The target is 50S ribosomal protein L11 methyltransferase from Muribaculaceae, possibly a single domain of it.

Target sequence: VSQLAGVSAADVFVANINRNIITADLPAYADTLSPGASVILSGFYEEDIPVIMKAAETLGLEYADHTVLDRWASLHLKNQI

Starting minibinder: RELNVVVLNDKPGVGMRPVPTPAAAGDPRRLRVTLELFDKATGRPLPPSDVDPEFRRQAIPILEQLRRLQ

The predicted pose of the binder on its target:
């Protein structure tokens, strides 16, 4: 979270961070986003996606796509706000 | 205008960062967003073949999704 100090208006936000940190910090990530920004999250497994999506949907982040390589997931979200 | 790209990565040893793309530095017709892998200890770029296989598996899907944004 401290890595985001002074960040605003991100058009593309990428985080390769584990599931527990992502779910806790996702509101802070969302606060940095420009309208229509893309968010790409990785550092977790495919089975973690539903948990992350629950948090993301409450913040106005819509599922766009995901990719899995050897259990590792990459989740693409779009900022709808 | 230029895209504002933010990258967070908490993995030890290897990081990801946006490739500098000011108008003077590159070919703007190629990609709006490009990331490179780098050695955190030295700051030098690392090709994907030189990074730990687990980190590479995490990184490749990210890079592929960024290409899809184009």
């Amino acid at each position: 979270v401290s890595q985001l100090a002074g960040v605003s208006a991100a058009d593309v936000f990428v985080a390769n961070i584990n599931r527990n940190i992502i779910t806790a910090d996702l509101p802070a990530y969302a606060d940095t986003l420009s309208p229509g920004a893309s968010v790409i999250l990785s550092g977790f497994y495919e089975e973690d996606i539903p948990v992350i999506m629950k948090a993301a949907e409450t913040l106005g982040l819509e599922y766009a796509d995901h990719t899995v390589l050897d259990r590792w997931a990459s989740l693409h979200l779009k900022n709808q706000i | 205008r230029e895209l504002n790209v933010v990258v967070l990565n908490d993995k030890p040893g290897v990081g990801m960062r946006p490739v500098p793309t000011p108008a003077a530095a590159g070919d703007p017709r190629r990609l709006r967003v490009t990331l490179e892998l780098f050695d955190k200890a030295t700051g030098r770029p690392l090709p994907p073949s030189d990074v730990d296989p687990e980190f590479r598996r995490q990184a490749i899907p990210i890079l592929e999704q960024l290409r899809r944004l184009q």

All structures and effects described here come from computed predictions of the interface, not from measurements.

The first variant, V6I/N9S, is predicted to be harmless but no help, so the starting design remains the current lead. On the binder's first strand, I6 keeps valine's packing against target A10 and F13 and its backbone hydrogen bonds to target V12 and V14. The shorter S9 gives up a hydrogen bond to target N16 at no evident cost.

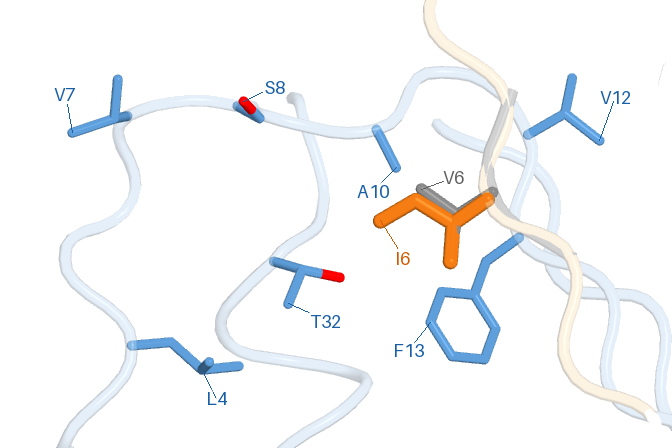
V6I near target A10, V12 and F13, with the old side chain gray, the new one orange and target residues blue. These views use one predicted model apiece and draw its polar contacts as dashes; some don't hold up in repeat predictions, and the text doesn't count them.

E2L/A59I/P61M outperforms the start in silico and becomes the current lead. In the binder's helix, P61 touches target T67 and L69, whereas the longer, flexible methionine spreads across target V68, L69, W72, A73 and S74. Binder L2 and I59 only graze the target, so M61 is the likeliest contributor, although no variant isolates it.

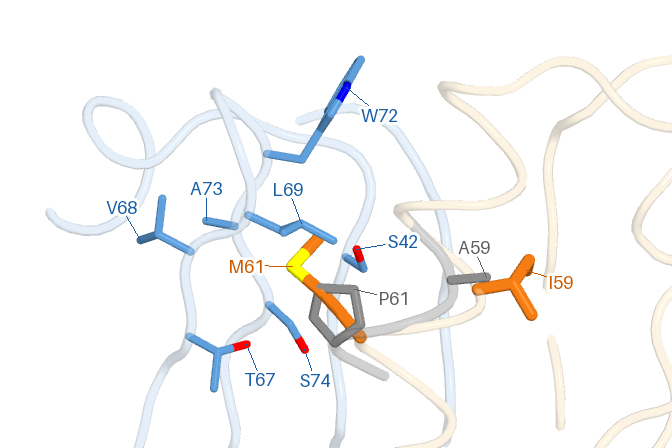
P61M and A59I, with target S42, L69, W72 and S74.

L2Y/L8M/F55G/M61Q is a poorer predicted binder than the current lead. On the first strand, M8 stays in leucine's largely hydrophobic pocket but loses target Y29. Binder Q61 hydrogen-bonds to target T67 and the W72 backbone, yet stops packing against V68 and S74. Binder positions 2 and 55 have little contact to lose, so reduced nonpolar packing is a plausible cause.

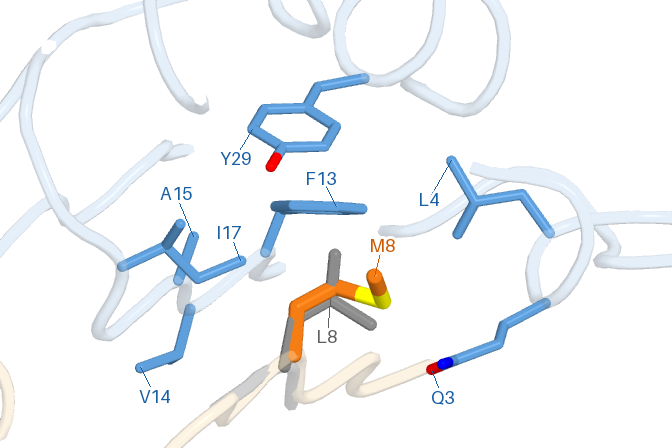
L8M among target L4, F13, I17 and Y29.

R57I/L69F leaves predicted binding about the same and is not kept. Binder I57 forfeits the salt bridge to target D70 but adds packing against W72. At the end of the helix, F69 retains target V12 and S38 and also reaches I40 and H76. Either both changes matter little or their effects cancel.

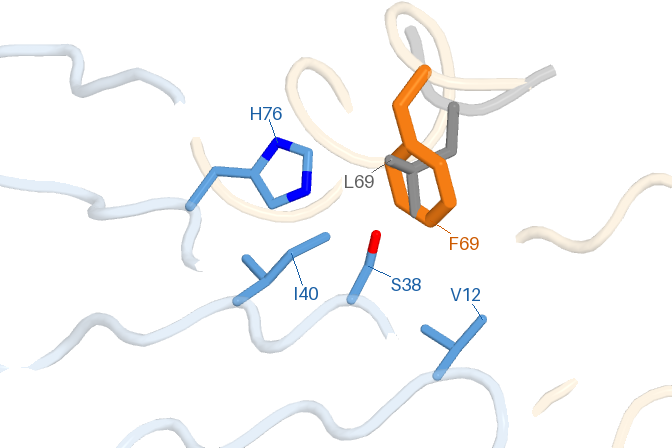
Binder L69F beside target V12, S38, I40 and H76.

L8W/E54R/I62V is predicted to impair binding. Binder W8 keeps its backbone pairing but loses target Q3, L4, F13 and Y29, suggesting that the ring is too large for the pocket. In the helix, R54 loses target W72, and V62 retains only target V14, where isoleucine also covers N16, I40 and S42. Any of these losses could contribute.

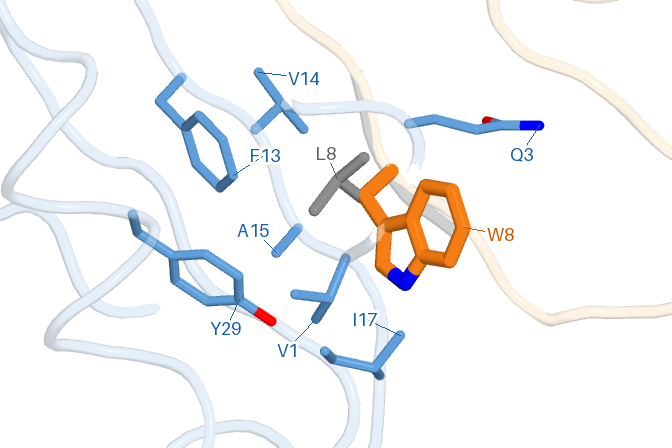
L8W with target F13, A15, I17 and Y29.

L69T performs on a par with the current lead in silico and is set aside. The small, polar threonine keeps target S38 and loses V12, while binder Q65 gains a hydrogen bond to target S74. This end of the helix does not appear to need a large hydrophobic residue.

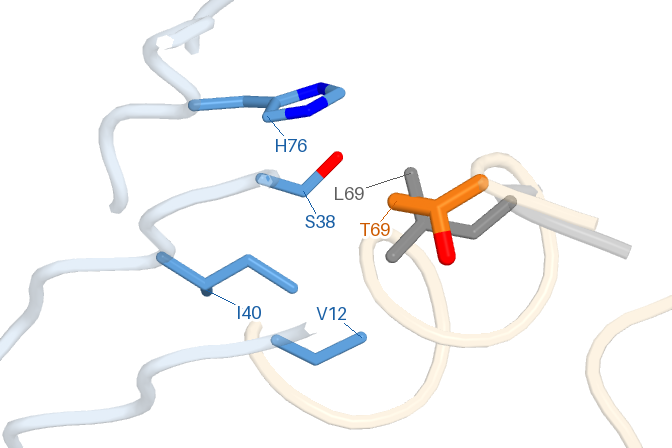
Binder L69T near target V12 and S38.

L3P is predicted to be helpful and joins the current lead. Like leucine, proline rests against target D11 from the loop before the first strand. Its rigid ring may steady that loop for strand pairing. Binder Q65 also gains the hydrogen bond to target S74, but the same bond brings no net benefit with L69T.

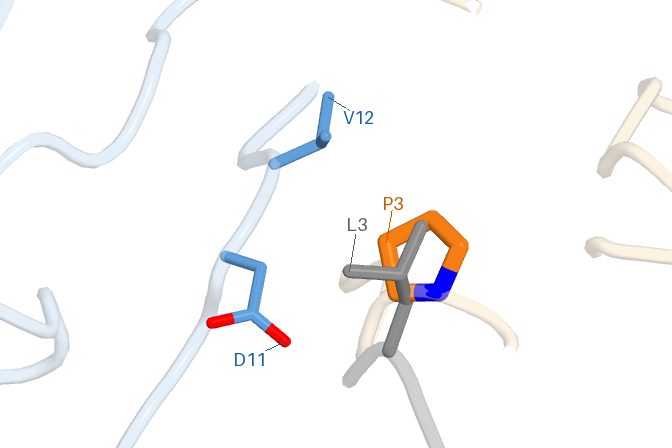
L3P next to target D11 and V12.

V7A/D10L/R57N underperforms badly in silico. It cannot be placed reliably on the target, so only the old contacts are available. In the current lead, binder V7 lies against target V14, binder D10 touches target I17 and hydrogen-bonds to the N16 and N18 backbone, and binder R57 pairs with target D70. Disturbing strand, loop and helix together may remove too much support.

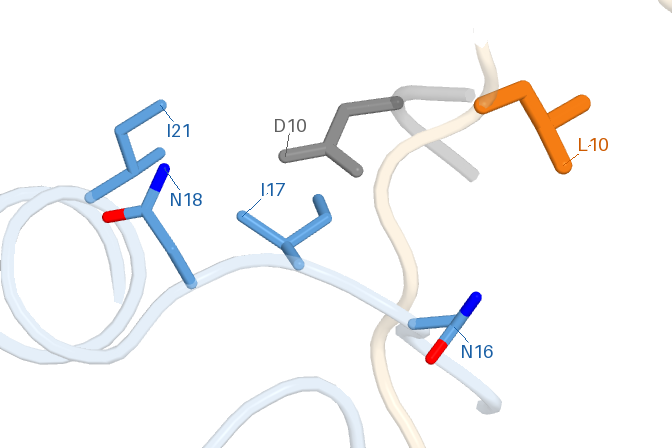
D10L laid onto the current lead's pose, near target N16, I17, N18 and I21.

L69M is predicted to be harmful, so leucine stays. Methionine keeps target V12 and S38 and adds I40, while binder Q65 loses its hydrogen bond to target S74. Since both phenylalanine and threonine are tolerated here in an earlier lead, size is no explanation, and the contacts leave the cause unclear.

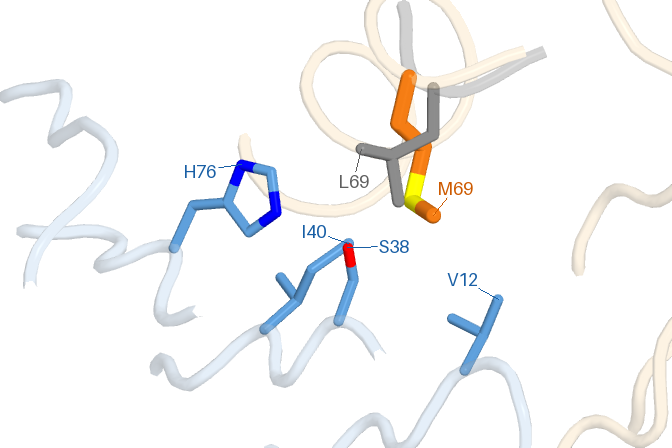
Binder L69M with target V12, S38, I40 and H76.

K11Y/P20F/T21V/E54D is a better predicted binder, and all four changes carry forward. Binder positions 11, 20 and 21 make no lasting target contact before or after. The shorter D54 keeps its packing against target W72 and adds a hydrogen bond to it, while binder R57 and Q58 gain contact with target W72 and G43, respectively. A closer fit here may explain the gain, though the other changes could act through the fold.

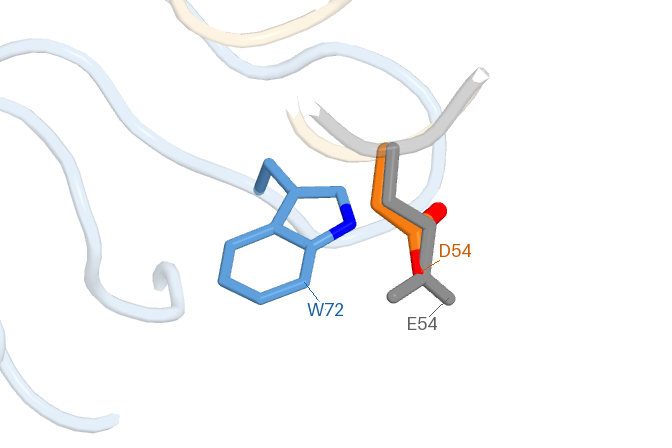
E54D beside target W72.

P47R/P48L is predicted to improve binding and gives the new current lead. Both positions lie in the binder loop before the helix, and neither the prolines nor their replacements hold on to the target. The contacts do not explain this result; removing two prolines might let the loop position the helix more comfortably.

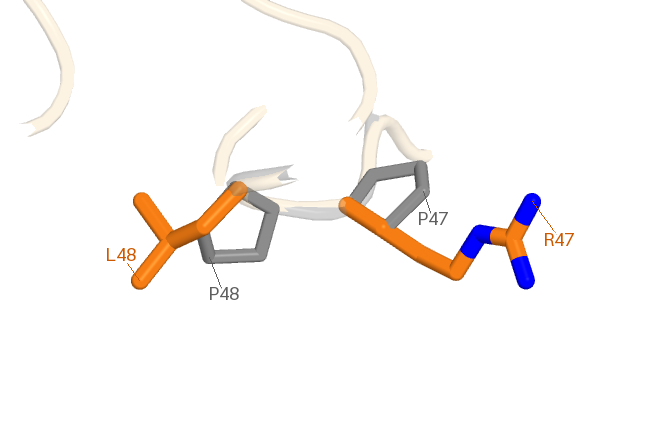
P47R and P48L in a binder loop, with no target residue close enough to draw.

N9D/L35P/R57V is a far poorer predicted binder. Binder D9 loses the hydrogen bond to target N16, and V57 loses the salt bridge to target D70, but earlier variants tolerate each loss. That casts some suspicion on P35. Leucine there only brushes target V14, yet proline lacks a backbone NH and could disrupt the binder's third strand. The combined shift toward negative charge may also count.

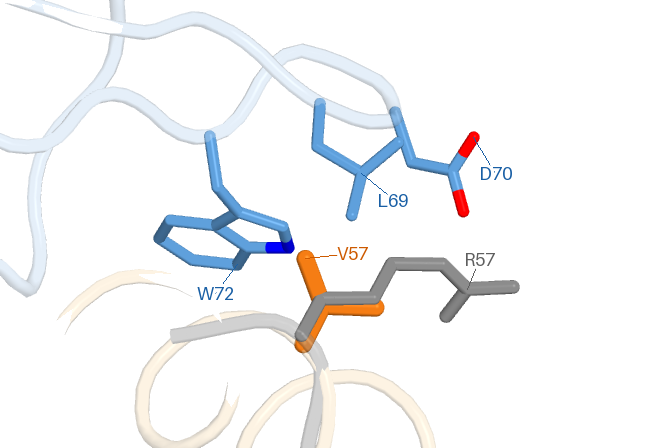
R57V with target L69, D70 and W72.

L8M/I62Y/R68F is predicted to impair binding severely. Binder M8 loses target Q3, and F68 gives up the salt bridge to target D65 with nothing in return. Binder Y62 keeps isoleucine's partners and hydrogen-bonds to target N16, but its bulk may displace the helix. That would fit binder D54 losing its hydrogen bond to target W72, and binder R57 its packing there.

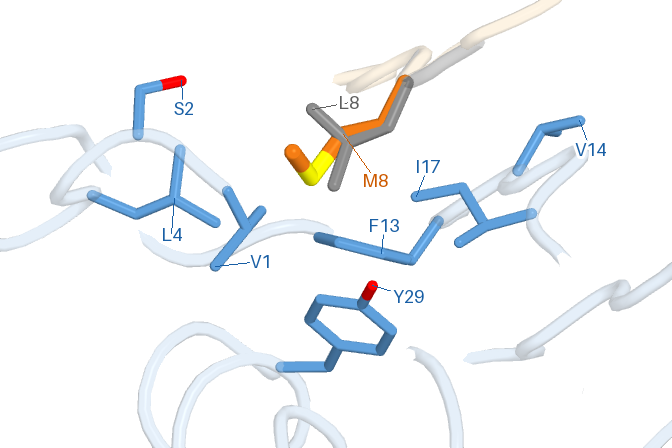
L8M surrounded by target L4, F13, I17 and Y29.

V6R/D10N/M61I makes little difference in silico and is not adopted. Binder R6 preserves the strand pairing and contact with target F13, trading target V7 and A10 for a hydrogen bond to T32. Binder N10 keeps aspartate's contacts, and I61 covers methionine's patch except for target V68. These conserved interactions probably explain the tolerance.

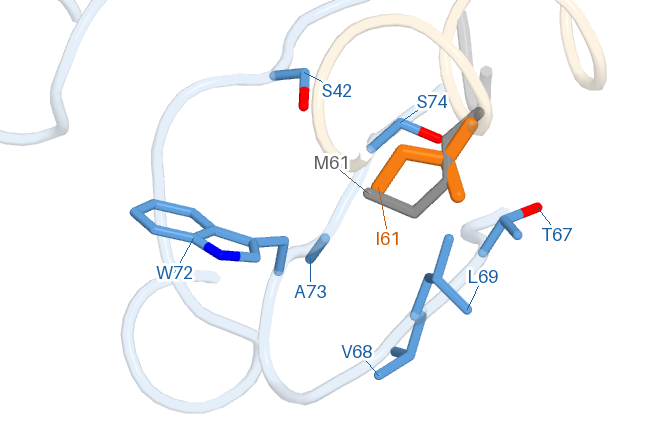
M61I against target T67, L69, W72, A73 and S74.

V7Y/I62E underperforms the current lead by a wide margin in silico. Binder E62 hydrogen-bonds to target N16 and S42 but loses I40, and burying a charge beside target V14 probably costs more than those bonds return. Binder Y7 still touches target V14 but may crowd the strand, where binder L8 loses target I17 and binder N9 its bond to target N16.

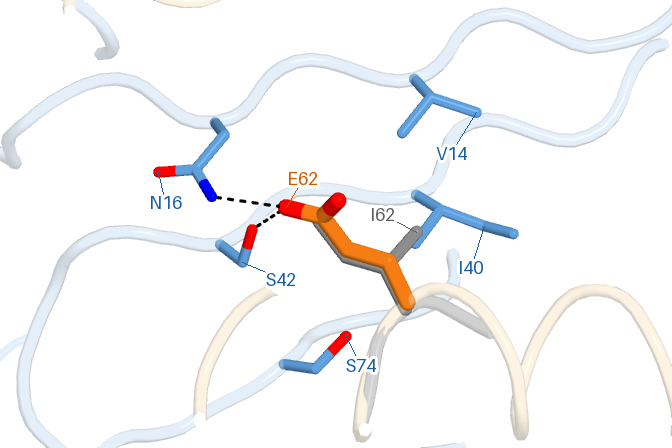
I62E among target V14, N16, I40 and S42.

P3Y/N9H is predicted to be very harmful. Binder Y3 keeps little of proline's contact with target D11, H9 touches target N16 without asparagine's hydrogen bond, and binder D10 loses target I17. Serine at position 9 also lacks that bond and is tolerated, so histidine's bulk or the loss of the favorable proline is a likelier cause.

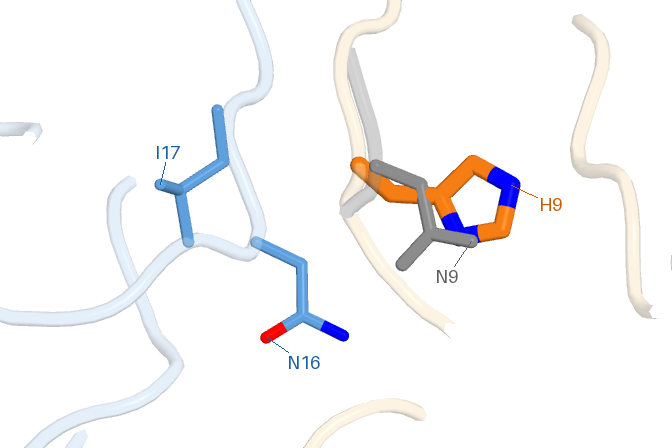
N9H next to target N16 and I17.

The best design overall carries E2L/L3P/K11Y/P20F/T21V/P47R/P48L/E54D/A59I/P61M. It is a far better predicted binder than the start, and its interface is modelled with confidence.

Final sequence: RLPNVVVLNDYPGVGMRPVFVPAAAGDPRRLRVTLELFDKATGRPLRLSDVDPDFRRQIIMILEQLRRLQ

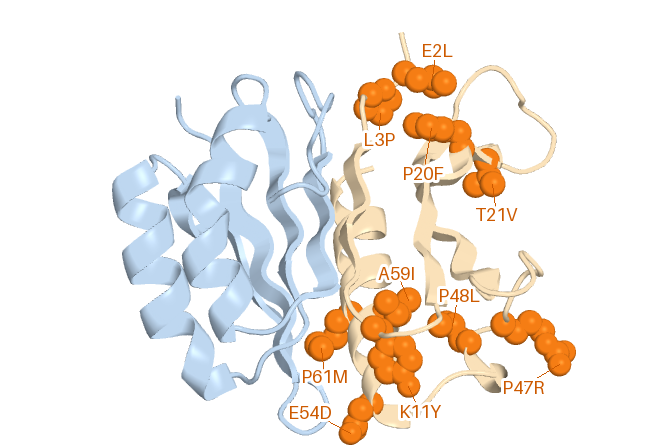
The final complex, with the target pale blue, the binder pale orange and side chains that differ from the start as orange spheres.

The predictions favor a binder whose residues 4 to 10 pair, backbone to backbone, with target D11 to N16. Along this stretch of the binder they favor proline at 3, compact side chains at 7 and 9, and leucine at 8 for the pocket formed by target F13, I17 and Y29. Position 6 is more permissive.

On the binder's helix, they favor methionine or isoleucine at 61 against target L69 and W72, and isoleucine at 62 against target V14 and I40. Polar contacts surround this core: binder D54, R57, Q58, Q65 and R68 meet target W72, D70, N16, S74 and D65, respectively, although the R57 salt bridge appears replaceable.

The predictions argue against methionine at binder position 69. With less certainty, because the changes come in groups, they also disfavor methionine or tryptophan at 8, glutamine at 61, a smaller, aromatic or charged residue at 62, aromatic rings at 3, 7 or 9, and proline at 35.